The target is a bacterial protein adenylyltransferase.

Target sequence: MEKDFFEEYIKHTEPEKKEKAYAWSIGIGLQDVDGIKPSKYLIETAKQNIEGEISLEQAEKMITAYYEEKPSRDEERNKEADEVALRITRIITEPAFSFTPNEYLSIHYRLFKGIYSHAGQIREYNITKKEWILNEKSVTYGSFSELFKTLEYDLSQEKSFNYKNLNMDEIIKHLALFVSKLWQIHVFAEGNTRTTAVFFIKYLKTLGFEVGNELFSEHSWYFRNALVRANYNDLKNGVFKTTEYLEKFLRNLLLGEKNILKNRDLHI

Starting nanobody, numbered sequentially along the chain: EVQLVESGGGLVQAGGSLRLSCAASGSINFFLKAGWYRQAPGKQRVVVASINLQGNADYSNSVKGRFTISRDNAKNTVYLQMNSLKPEDTAVYYCWLRFFLGKEYWGQGTQVTVSS

Backbone model:
């Protein structure tokens, strides 16, 4: 549904408007990973920004005023969805990016300041999260006592990784492993998938990839479930972690492949 | 050490066709995005066409319907098929390639001259 609102900008308009439309589509689509949806008002505000009629700063003020005027407009967390969608759009279009643990924490802060009291803060307790595709079982997430060390280690390993002489299949597999391990740490109490996606999108751009297409707008929930399957073992029942599904998502995202992305295929 | 070899330019009559090629050579790199730019005498270099890894192409309004950009990933080559050429298409044409790990390269340029 939201894809249809920006399709005209993606297929038939100037490159600048096309880039803005893709960025908004990503910001809006990523709200699916937490089961929330932006308001219709955000969709119309995004169109004004795409057209060049307003800046992102003006759009943010409009969203704030929209909910201040009538707080009951915030239904099913659509205020959160609106604000985070806009903040994602801003962050992924910014050229600045540092491949560091502090950048990862800063992205979470920027996405969730004023929304989560823990914005930008590493959790101080262990978590579990029931997953429908795992029959209500949970991935094992990072230990609260090792979160920053693990984040620092994983990012340093990727920073030193040698991509020379890899073919595209090997690159896709490696990127799937990297992003799945980064996500598995689950540094924060909430907002881990949206933060990981934003960090990963900016990283992919530094590698020279374009990330402007419908994958995050239409398949963010598949992306989330693929990360789950990349990190879940149940050896007693013959379930093994696999990056297979995440690789399909990345091939569609980065290479323009047309692999079928069905969430029910990820169910154990 | 990537090297770009441009070819296919030259002199052609209005209404004619040319096909430009830009072949990338080097160890292991493959390009993620490519484009053709042109610079007429006394003017700024402007984009003509671009194509990304996914095969999506963009064209300037002045060449839509007449020019086609394509890529051959196995040969690390990008092409510009130029049909229905007009004298205003006269320019030096430069290929531009973005490789994995974000490195960008420009070709030396190839002259296209369209006579009336």
């Amino acid at each position: 549904m939201e894809k249809d609102f920006f399709e005209e900008y993606i297929k038939h308009t100037e490159p600048e408007k096309k880039e803005k439309a893709y960025a908004w589509s990503i910001g809006i689509g990523l709200q699916d990973v937490d089961g929330i949806k932006p308001s219709k008002y955000l969709i119309e505000t995004a169109k004004q920004n795409i057209e060049g009629e307003i800046s992102l700063e003006q759009a943010e003020k409009m969203i704030t005023a929209y909910y201040e005027e009538k707080p009951s407009r915030d239904e099913e967390r659509n205020k959160e969805a609106d604000e985070v969608a806009l903040r994602i759009t801003r962050i992924i279009t910014e050229p600045a990016f540092s491949f560091t643990p502090n950048e990862y924490l800063s992205i979470h802060y920027r996405l969730f300041k004023g929304i989560y009291s823990h914005a930008g803060q590493i959790r101080e307790y262990n978590i579990t999260k029931k997953e429908w595709i795992l029959n209500e079982k949970s991935v094992t997430y990072g230990s609260f006592s090792e979160l920053f060390k693990t984040l620092e280690y994983d990012l340093s390993q990727e920073k030193s990784f040698n991509y020379k002489n890899l073919n595209m299949d090997e690159i896709i597999k490696h990127l799937a492993l990297f992003v799945s391990k980064l996500w598995q740490i689950h540094v924060f109490a909430e907002g881990n998938t949206r933060t990981t996606a934003v960090f990963f999108i900016k990283y992919l751009k530094t590698l020279g990839f374009e990330v402007g297409n419908e994958l995050f707008s239409e398949h963010s929930w598949y992306f989330r479930n693929a990360l789950v399957r990349a990190n879940y073992n149940d050896l007693k029942n013959g379930v093994f972690k696999t990056t297979e599904y995440l690789e399909k998502f990345l091939r569609n995202l980065l290479l323009g492949e047309k692999n079928i992305l069905k969430n029910r295929d990820l169910h154990i | 050490e990537v090297q770009l070899v441009e070819s296919g330019g030259g002199l052609v009559q209005a209404g004619g066709s040319l096909r430009l090629s830009c072949a990338a050579s080097g160890s292991i790199n493959f390009f993620l995005k490519a484009g053709w730019y042109r610079q007429a005498p006394g003017k700024q270099r402007v984009v003509v066409a671009s194509i990304n890894l996914q095969g999506n192409a963009d064209y300037s309004n002045s060449v839509k319907g007449r020019f086609t950009i394509s890529r051959d990933n196995a040969k690390n080559t990008v092409y510009l098929q130029m049909n229905s050429l007009k004298p205003e298409d006269t320019a030096v044409y430069y290929c531009w390639l973005r490789f994995f790990l974000g490195k960008e390269y420009w070709g030396q340029g190839t002259q296209v001259t369209v006579s009336s």

Every structure and binding effect described here was predicted by computer, and none was measured in a laboratory.

## Step 1: positions 53 and 100

We began with Leu53Ile/Phe100Ile. The binder's Leu53, in CDR2, lay against target Phe209 and Leu255, while its Phe100, in CDR3, touched target Tyr163, Ile171, Leu207 and Phe209. Computed binding was essentially unchanged, so the starting sequence remained the working design. Both isoleucines lost Phe209 but kept their other partners, which suggests that these hydrophobic surfaces tolerated some reshaping.

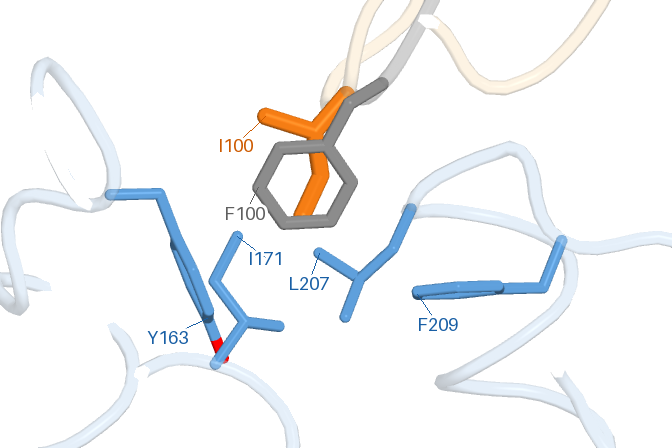
Phe100Ile beside target Tyr163, Ile171, Leu207 and Phe209, with the old side chain gray, the new one orange and target residues blue. Only one of the repeated predictions is pictured each time, with dashes for its possible hydrogen bonds; the text goes by what most predictions agree on, which may be fewer bonds.

## Step 2: positions 30, 33 and 100

Next came Phe30Val/Lys33His/Phe100Tyr. In CDR1, Phe30 rested on target Met168 and Ile171, and Lys33 formed a salt bridge with target Glu210. Phe100 occupied its hydrophobic patch. Predicted affinity was far lower, and the nanobody could not be placed reliably. Losing the positive charge or pushing a hydroxyl into the patch might have been responsible.

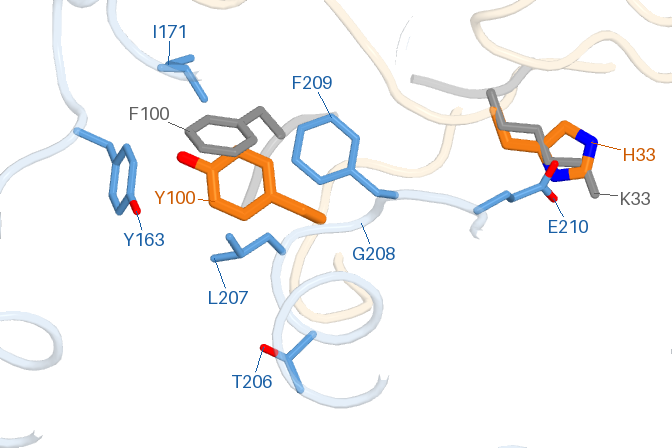
Phe100Tyr and Lys33His, laid onto the earlier pose, near target Tyr163, Ile171, Phe209 and Glu210.

## Step 3: positions 28 and 32

Ile28Thr/Leu32Tyr altered CDR1, where Ile28 had no lasting target contact and Leu32 sat against the target loop at Gly208 and Phe209. The modelled interface deteriorated sharply, leaving no trustworthy pose. Tyrosine may have been too bulky or polar beside that loop, although the threonine cannot be ruled out.

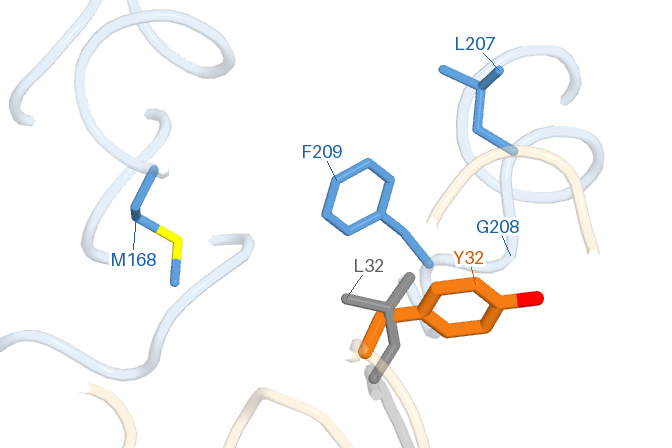
Leu32Tyr near target Met168, Leu207, Gly208 and Phe209.

## Step 4: position 30

Phe30Ile, on its own, replaced the ring that lay on target Met168 and Ile171. Computed binding went up, and this became the working design.

Curiously, Ile30 made no consistent contact. Its neighbor Asn29, however, now touched target Asn167 and hydrogen-bonded to the backbone of Leu166 and Met168, while a few packing contacts in CDR2 and CDR3 dropped away. Removing the ring probably let CDR1 settle against the target's main chain.

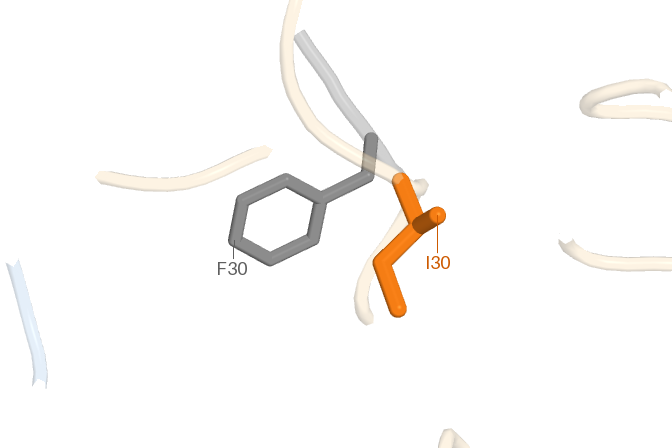
Phe30Ile, with the old binder laid onto the new pose and no target residue near enough to draw.

## Step 5: position 33

Lys33Asn exchanged the lysine that paired with target Glu210 for a neutral amide. It came out behind in the prediction and was dropped. Asn33 still hydrogen-bonded to Glu210, but the salt bridge was gone. With no other change involved, we can reasonably infer that the positive charge mattered.

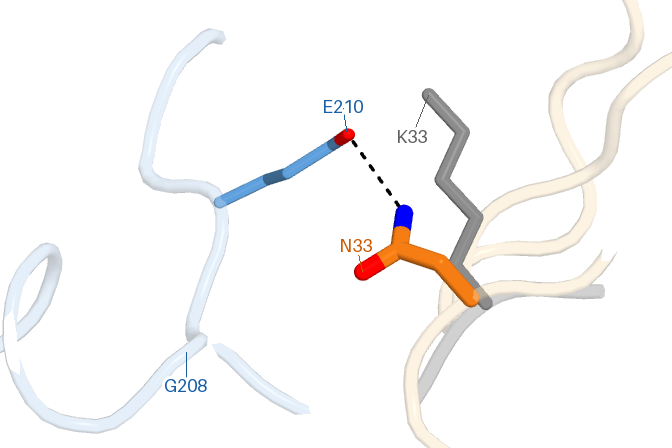
Lys33Asn with target Gly208 and Glu210.

## Step 6: positions 28, 32 and 53

Ile28Gln/Leu32His/Leu53Val involved three aliphatic residues. In the working design, Ile28 now touched target Asn165 and Leu166, Leu32 covered Gly208 and Phe209, and Leu53 met Leu255. The combination was predicted to destabilize the complex severely, and no dependable arrangement emerged. Making two side chains polar and shortening the third may have removed too much hydrophobic packing.

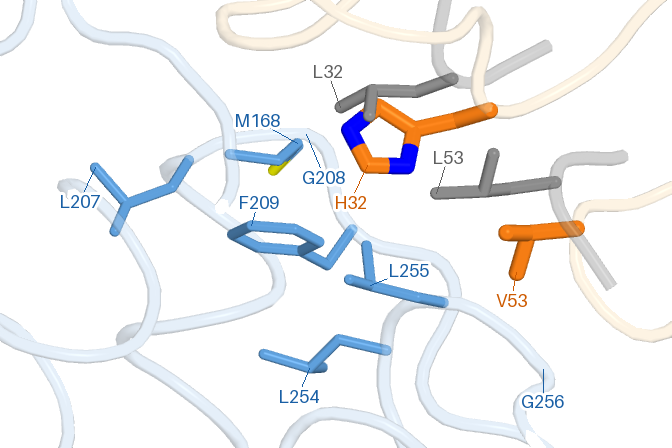
Leu32His and Leu53Val near target Gly208, Phe209, Leu254 and Leu255.

## Step 7: positions 53, 98 and 100

We then had Leu53Asp/Arg98Gly/Phe100Leu. Leu53 touched target Leu255, Arg98 in CDR3 now formed a salt bridge with Glu210, and Phe100 filled the patch around Ile171. Computed binding went down steeply, with the pose left uncertain. A carboxylate beside a leucine and a missing partner for Glu210 were both plausible costs.

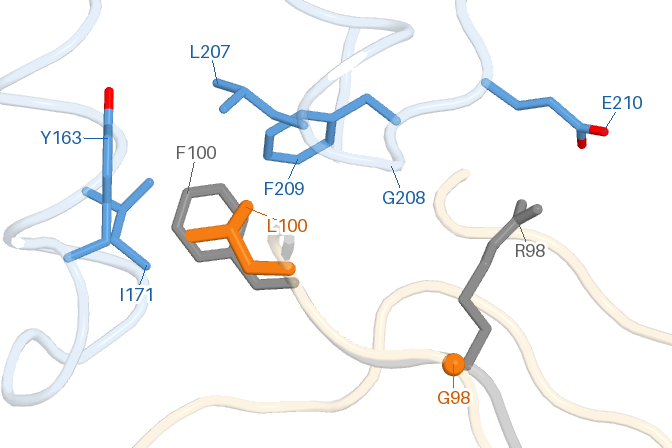
Phe100Leu and Arg98Gly near target Tyr163, Ile171, Phe209 and Glu210.

## Step 8: positions 28 and 100

In Ile28Lys/Phe100Ile, lysine replaced the residue on target Asn165 and Leu166, and isoleucine replaced the ring among Tyr163, Ile171, Leu207 and Phe209. The pair came out far behind in the prediction. There was no reliable pose, and so no contacts to explain why.

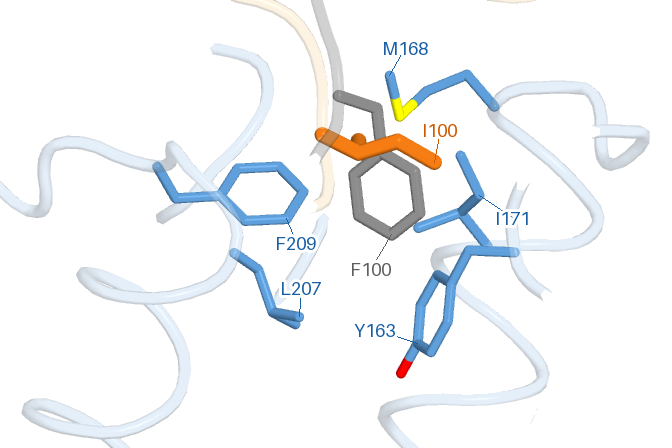
Phe100Ile with target Tyr163, Met168, Ile171, Leu207 and Phe209.

## Step 9: positions 29, 54 and 98

Asn29His/Gln54Gly/Arg98Ser changed a polar residue in each CDR. Asn29 bonded to the target backbone at Leu166 and Met168, Gln54 did so at Glu210 and Leu253, and Arg98 paired with Glu210's side chain. Predicted affinity was lower. His29 kept only the Leu166 bond, Gly54 merely grazed Gly256, and Ser98 lost steady contact. The thinner polar network probably explained the decline, though each change's share was unclear.

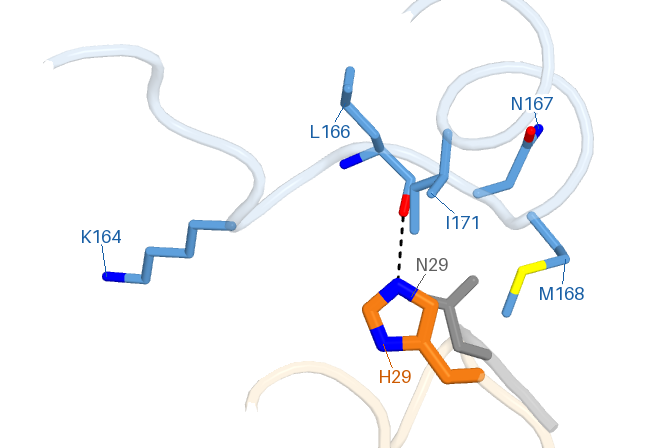
Asn29His near target Leu166, Asn167 and Met168.

## Step 10: positions 32, 53 and 101

Here the changes were Leu32Pro/Leu53Pro/Leu101Ile. Leu32 lay on target Gly208 and Phe209, Leu53 on Leu255, and Leu101 made a backbone-to-backbone hydrogen bond with Leu207. The modelled interface deteriorated badly, and no credible placement was found. Proline restricts the backbone and cannot donate a hydrogen bond, so it may have distorted CDR1 or CDR2.

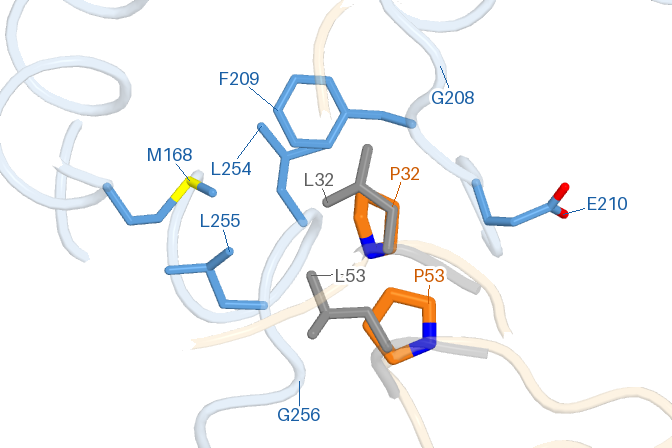
Leu53Pro and Leu32Pro near target Gly208, Phe209, Leu254 and Leu255.

## Step 11: position 100

Phe100Ile now appeared alone, again replacing the ring that touched target Tyr163, Ile171, Leu207 and Phe209. Computed binding held about level, and the working design stayed as it was. Ile100 retained Tyr163 and Phe209, binder Leu53 regained Phe209, and Asn29 let go of Asn167 and Met168. An aromatic ring was apparently dispensable here.

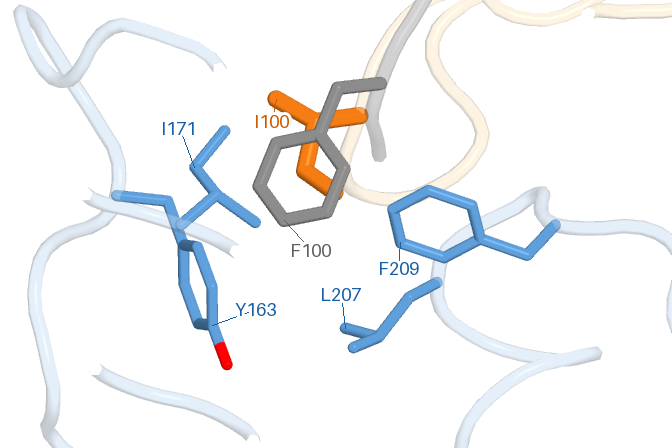
Phe100Ile among target Tyr163, Ile171, Leu207 and Phe209.

## Step 12: positions 30 and 34

Ile30Phe/Ala34Gly changed two CDR1 residues, neither in steady contact with the target. The variant was predicted to destabilize the complex. Phe30 returned to target Met168 and Ile171, but Asn29 lost its hold on Asn167 and Met168, while Gly34 made no regular contact. This echoed step 4 in reverse and suggested that the ring hindered its neighbor, though glycine's flexibility may also have contributed.

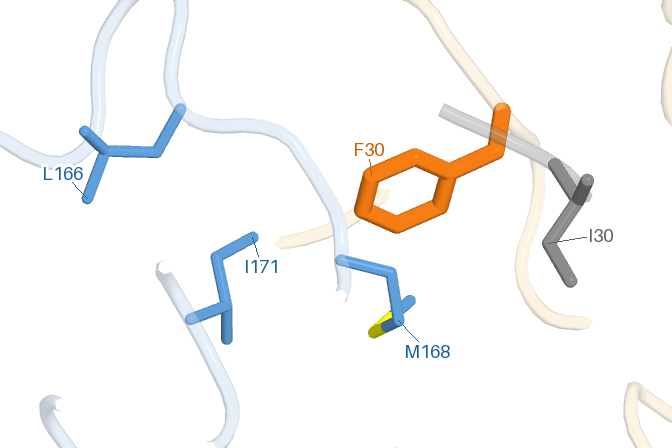
Ile30Phe beside target Leu166, Met168 and Ile171.

## Step 13: positions 32, 33 and 54

Leu32Glu/Lys33Tyr/Gln54Ser replaced the leucine on target Gly208 and Phe209, the lysine paired with Glu210, and the glutamine bonded to the backbone of Glu210 and Leu253. Predicted affinity was much lower, and the binder's position was unresolved. Adding a negative charge near Glu210 while removing a positive one may have turned attraction into repulsion.

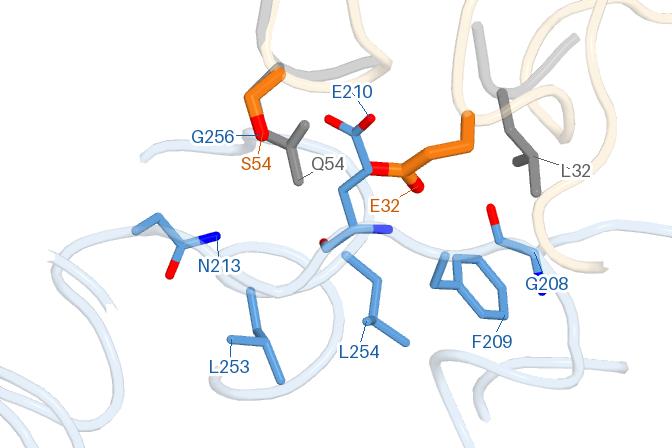
Gln54Ser and Leu32Glu, laid onto the earlier pose, near target Gly208, Phe209, Glu210 and Leu253.

## Step 14: positions 28, 100 and 102

Then came Ile28Asn/Phe100Ile/Gly102Asn. Ile28 touched target Asn165 and Leu166, Phe100 sat in its patch, and Gly102 in CDR3 only brushed Leu207 and Gly208. Computed binding went down a long way, without a convincing pose. Since Phe100Ile alone had been neutral, the cause presumably lay in the other changes or in the combination.

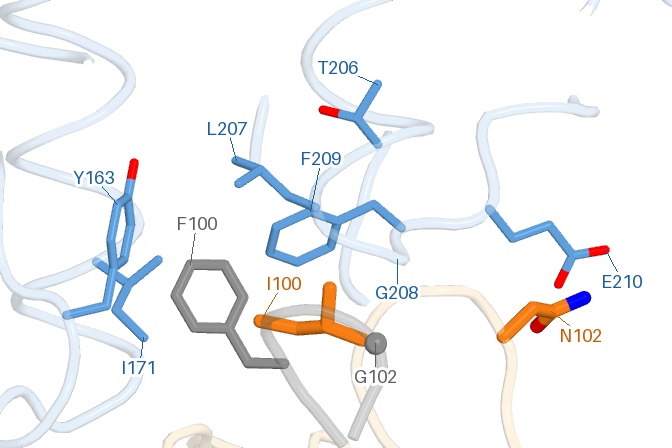
Phe100Ile and Gly102Asn near target Tyr163, Thr206, Leu207 and Phe209.

## Step 15: positions 28, 102 and 103

Ile28Lys/Gly102Asn/Lys103Glu again replaced the isoleucine on target Asn165 and Leu166 and the glycine skimming Leu207 and Gly208, along with a CDR3 lysine that had no stable contact. The modelled interface improved, and all three changes entered the working design.

Lys28 touched Asn165, Asn102 hydrogen-bonded to the backbone of target Thr206, and Glu103 found no steady partner. The new bond may have helped, but no change was isolated. Both Lys28 and Asn102 had appeared in variants that scored far behind, so context evidently mattered.

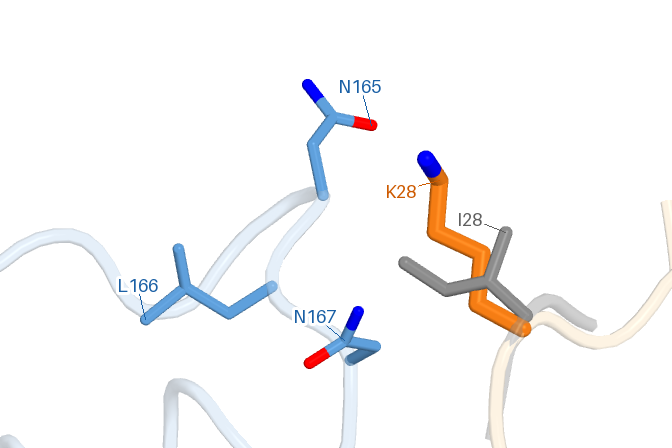
Ile28Lys beside target Asn165, Leu166 and Asn167.

## Step 16: positions 30 and 100

Ile30Leu/Phe100Ile swapped an isoleucine without consistent target contact and the ring on target Tyr163, Ile171, Leu207 and Phe209. This pair came out ahead in the prediction and was carried forward.

Leu30 reached Met168, and Ile100 kept all the ring's partners. Asn29 traded its contacts with Asn167 and Met168 for a bond to the backbone of Tyr163, while Leu53 regained Phe209 and Gln54 regained Leu255. The two aliphatic side chains may have let the loops seat better together. The contacts did not explain why Lys28 and Ile100 coexisted here after faring so poorly in step 8.

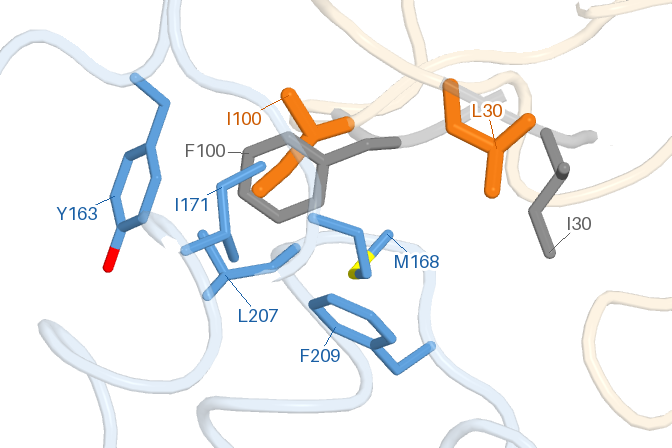
Phe100Ile and Ile30Leu with target Tyr163, Met168, Ile171, Leu207 and Phe209.

## The design and its target

Step 16 gave the best design overall, Ile28Lys/Phe30Leu/Phe100Ile/Gly102Asn/Lys103Glu relative to the start. Its predicted affinity was far higher than the starting nanobody's, and its interface was modelled with confidence.

Final sequence: EVQLVESGGGLVQAGGSLRLSCAASGSKNLFLKAGWYRQAPGKQRVVVASINLQGNADYSNSVKGRFTISRDNAKNTVYLQMNSLKPEDTAVYYCWLRFILNEEYWGQGTQVTVSS

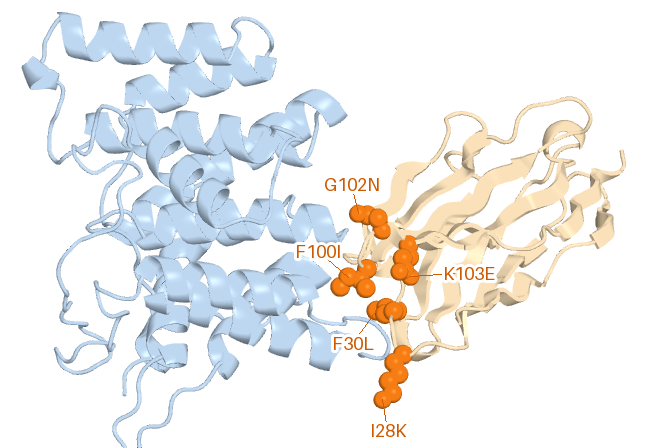
The whole final complex, with the target pale blue, the binder pale orange and the side chains that differ from the start as orange spheres.

So what did this target want? The predictions favored hydrophobic side chains at binder positions 30, 32, 53 and 100. Leucine at 30 met target Met168, leucines at 32 and 53 shared Phe209, and either isoleucine or phenylalanine at 100 covered Tyr163, Ile171, Leu207 and Phe209.

Around that core, they favored a positive charge at 33, facing target Glu210 alongside binder Asn52, and hydrogen bonds to the target's backbone. In the final model those came from Asn29, Gln54, Arg98, Asn102 and the main chain of Leu101. At the edge, Lys28 lay on target Asn165 and Leu166, and Glu103 formed a salt bridge with target Lys164, though neither was tested alone.

The predictions argued against phenylalanine at 30, losing the charge at 33, and stripping away several polar contacts at once. They also counselled caution about replacing Leu32 or putting proline or an acid at 53, although those changes were only seen in combination with others.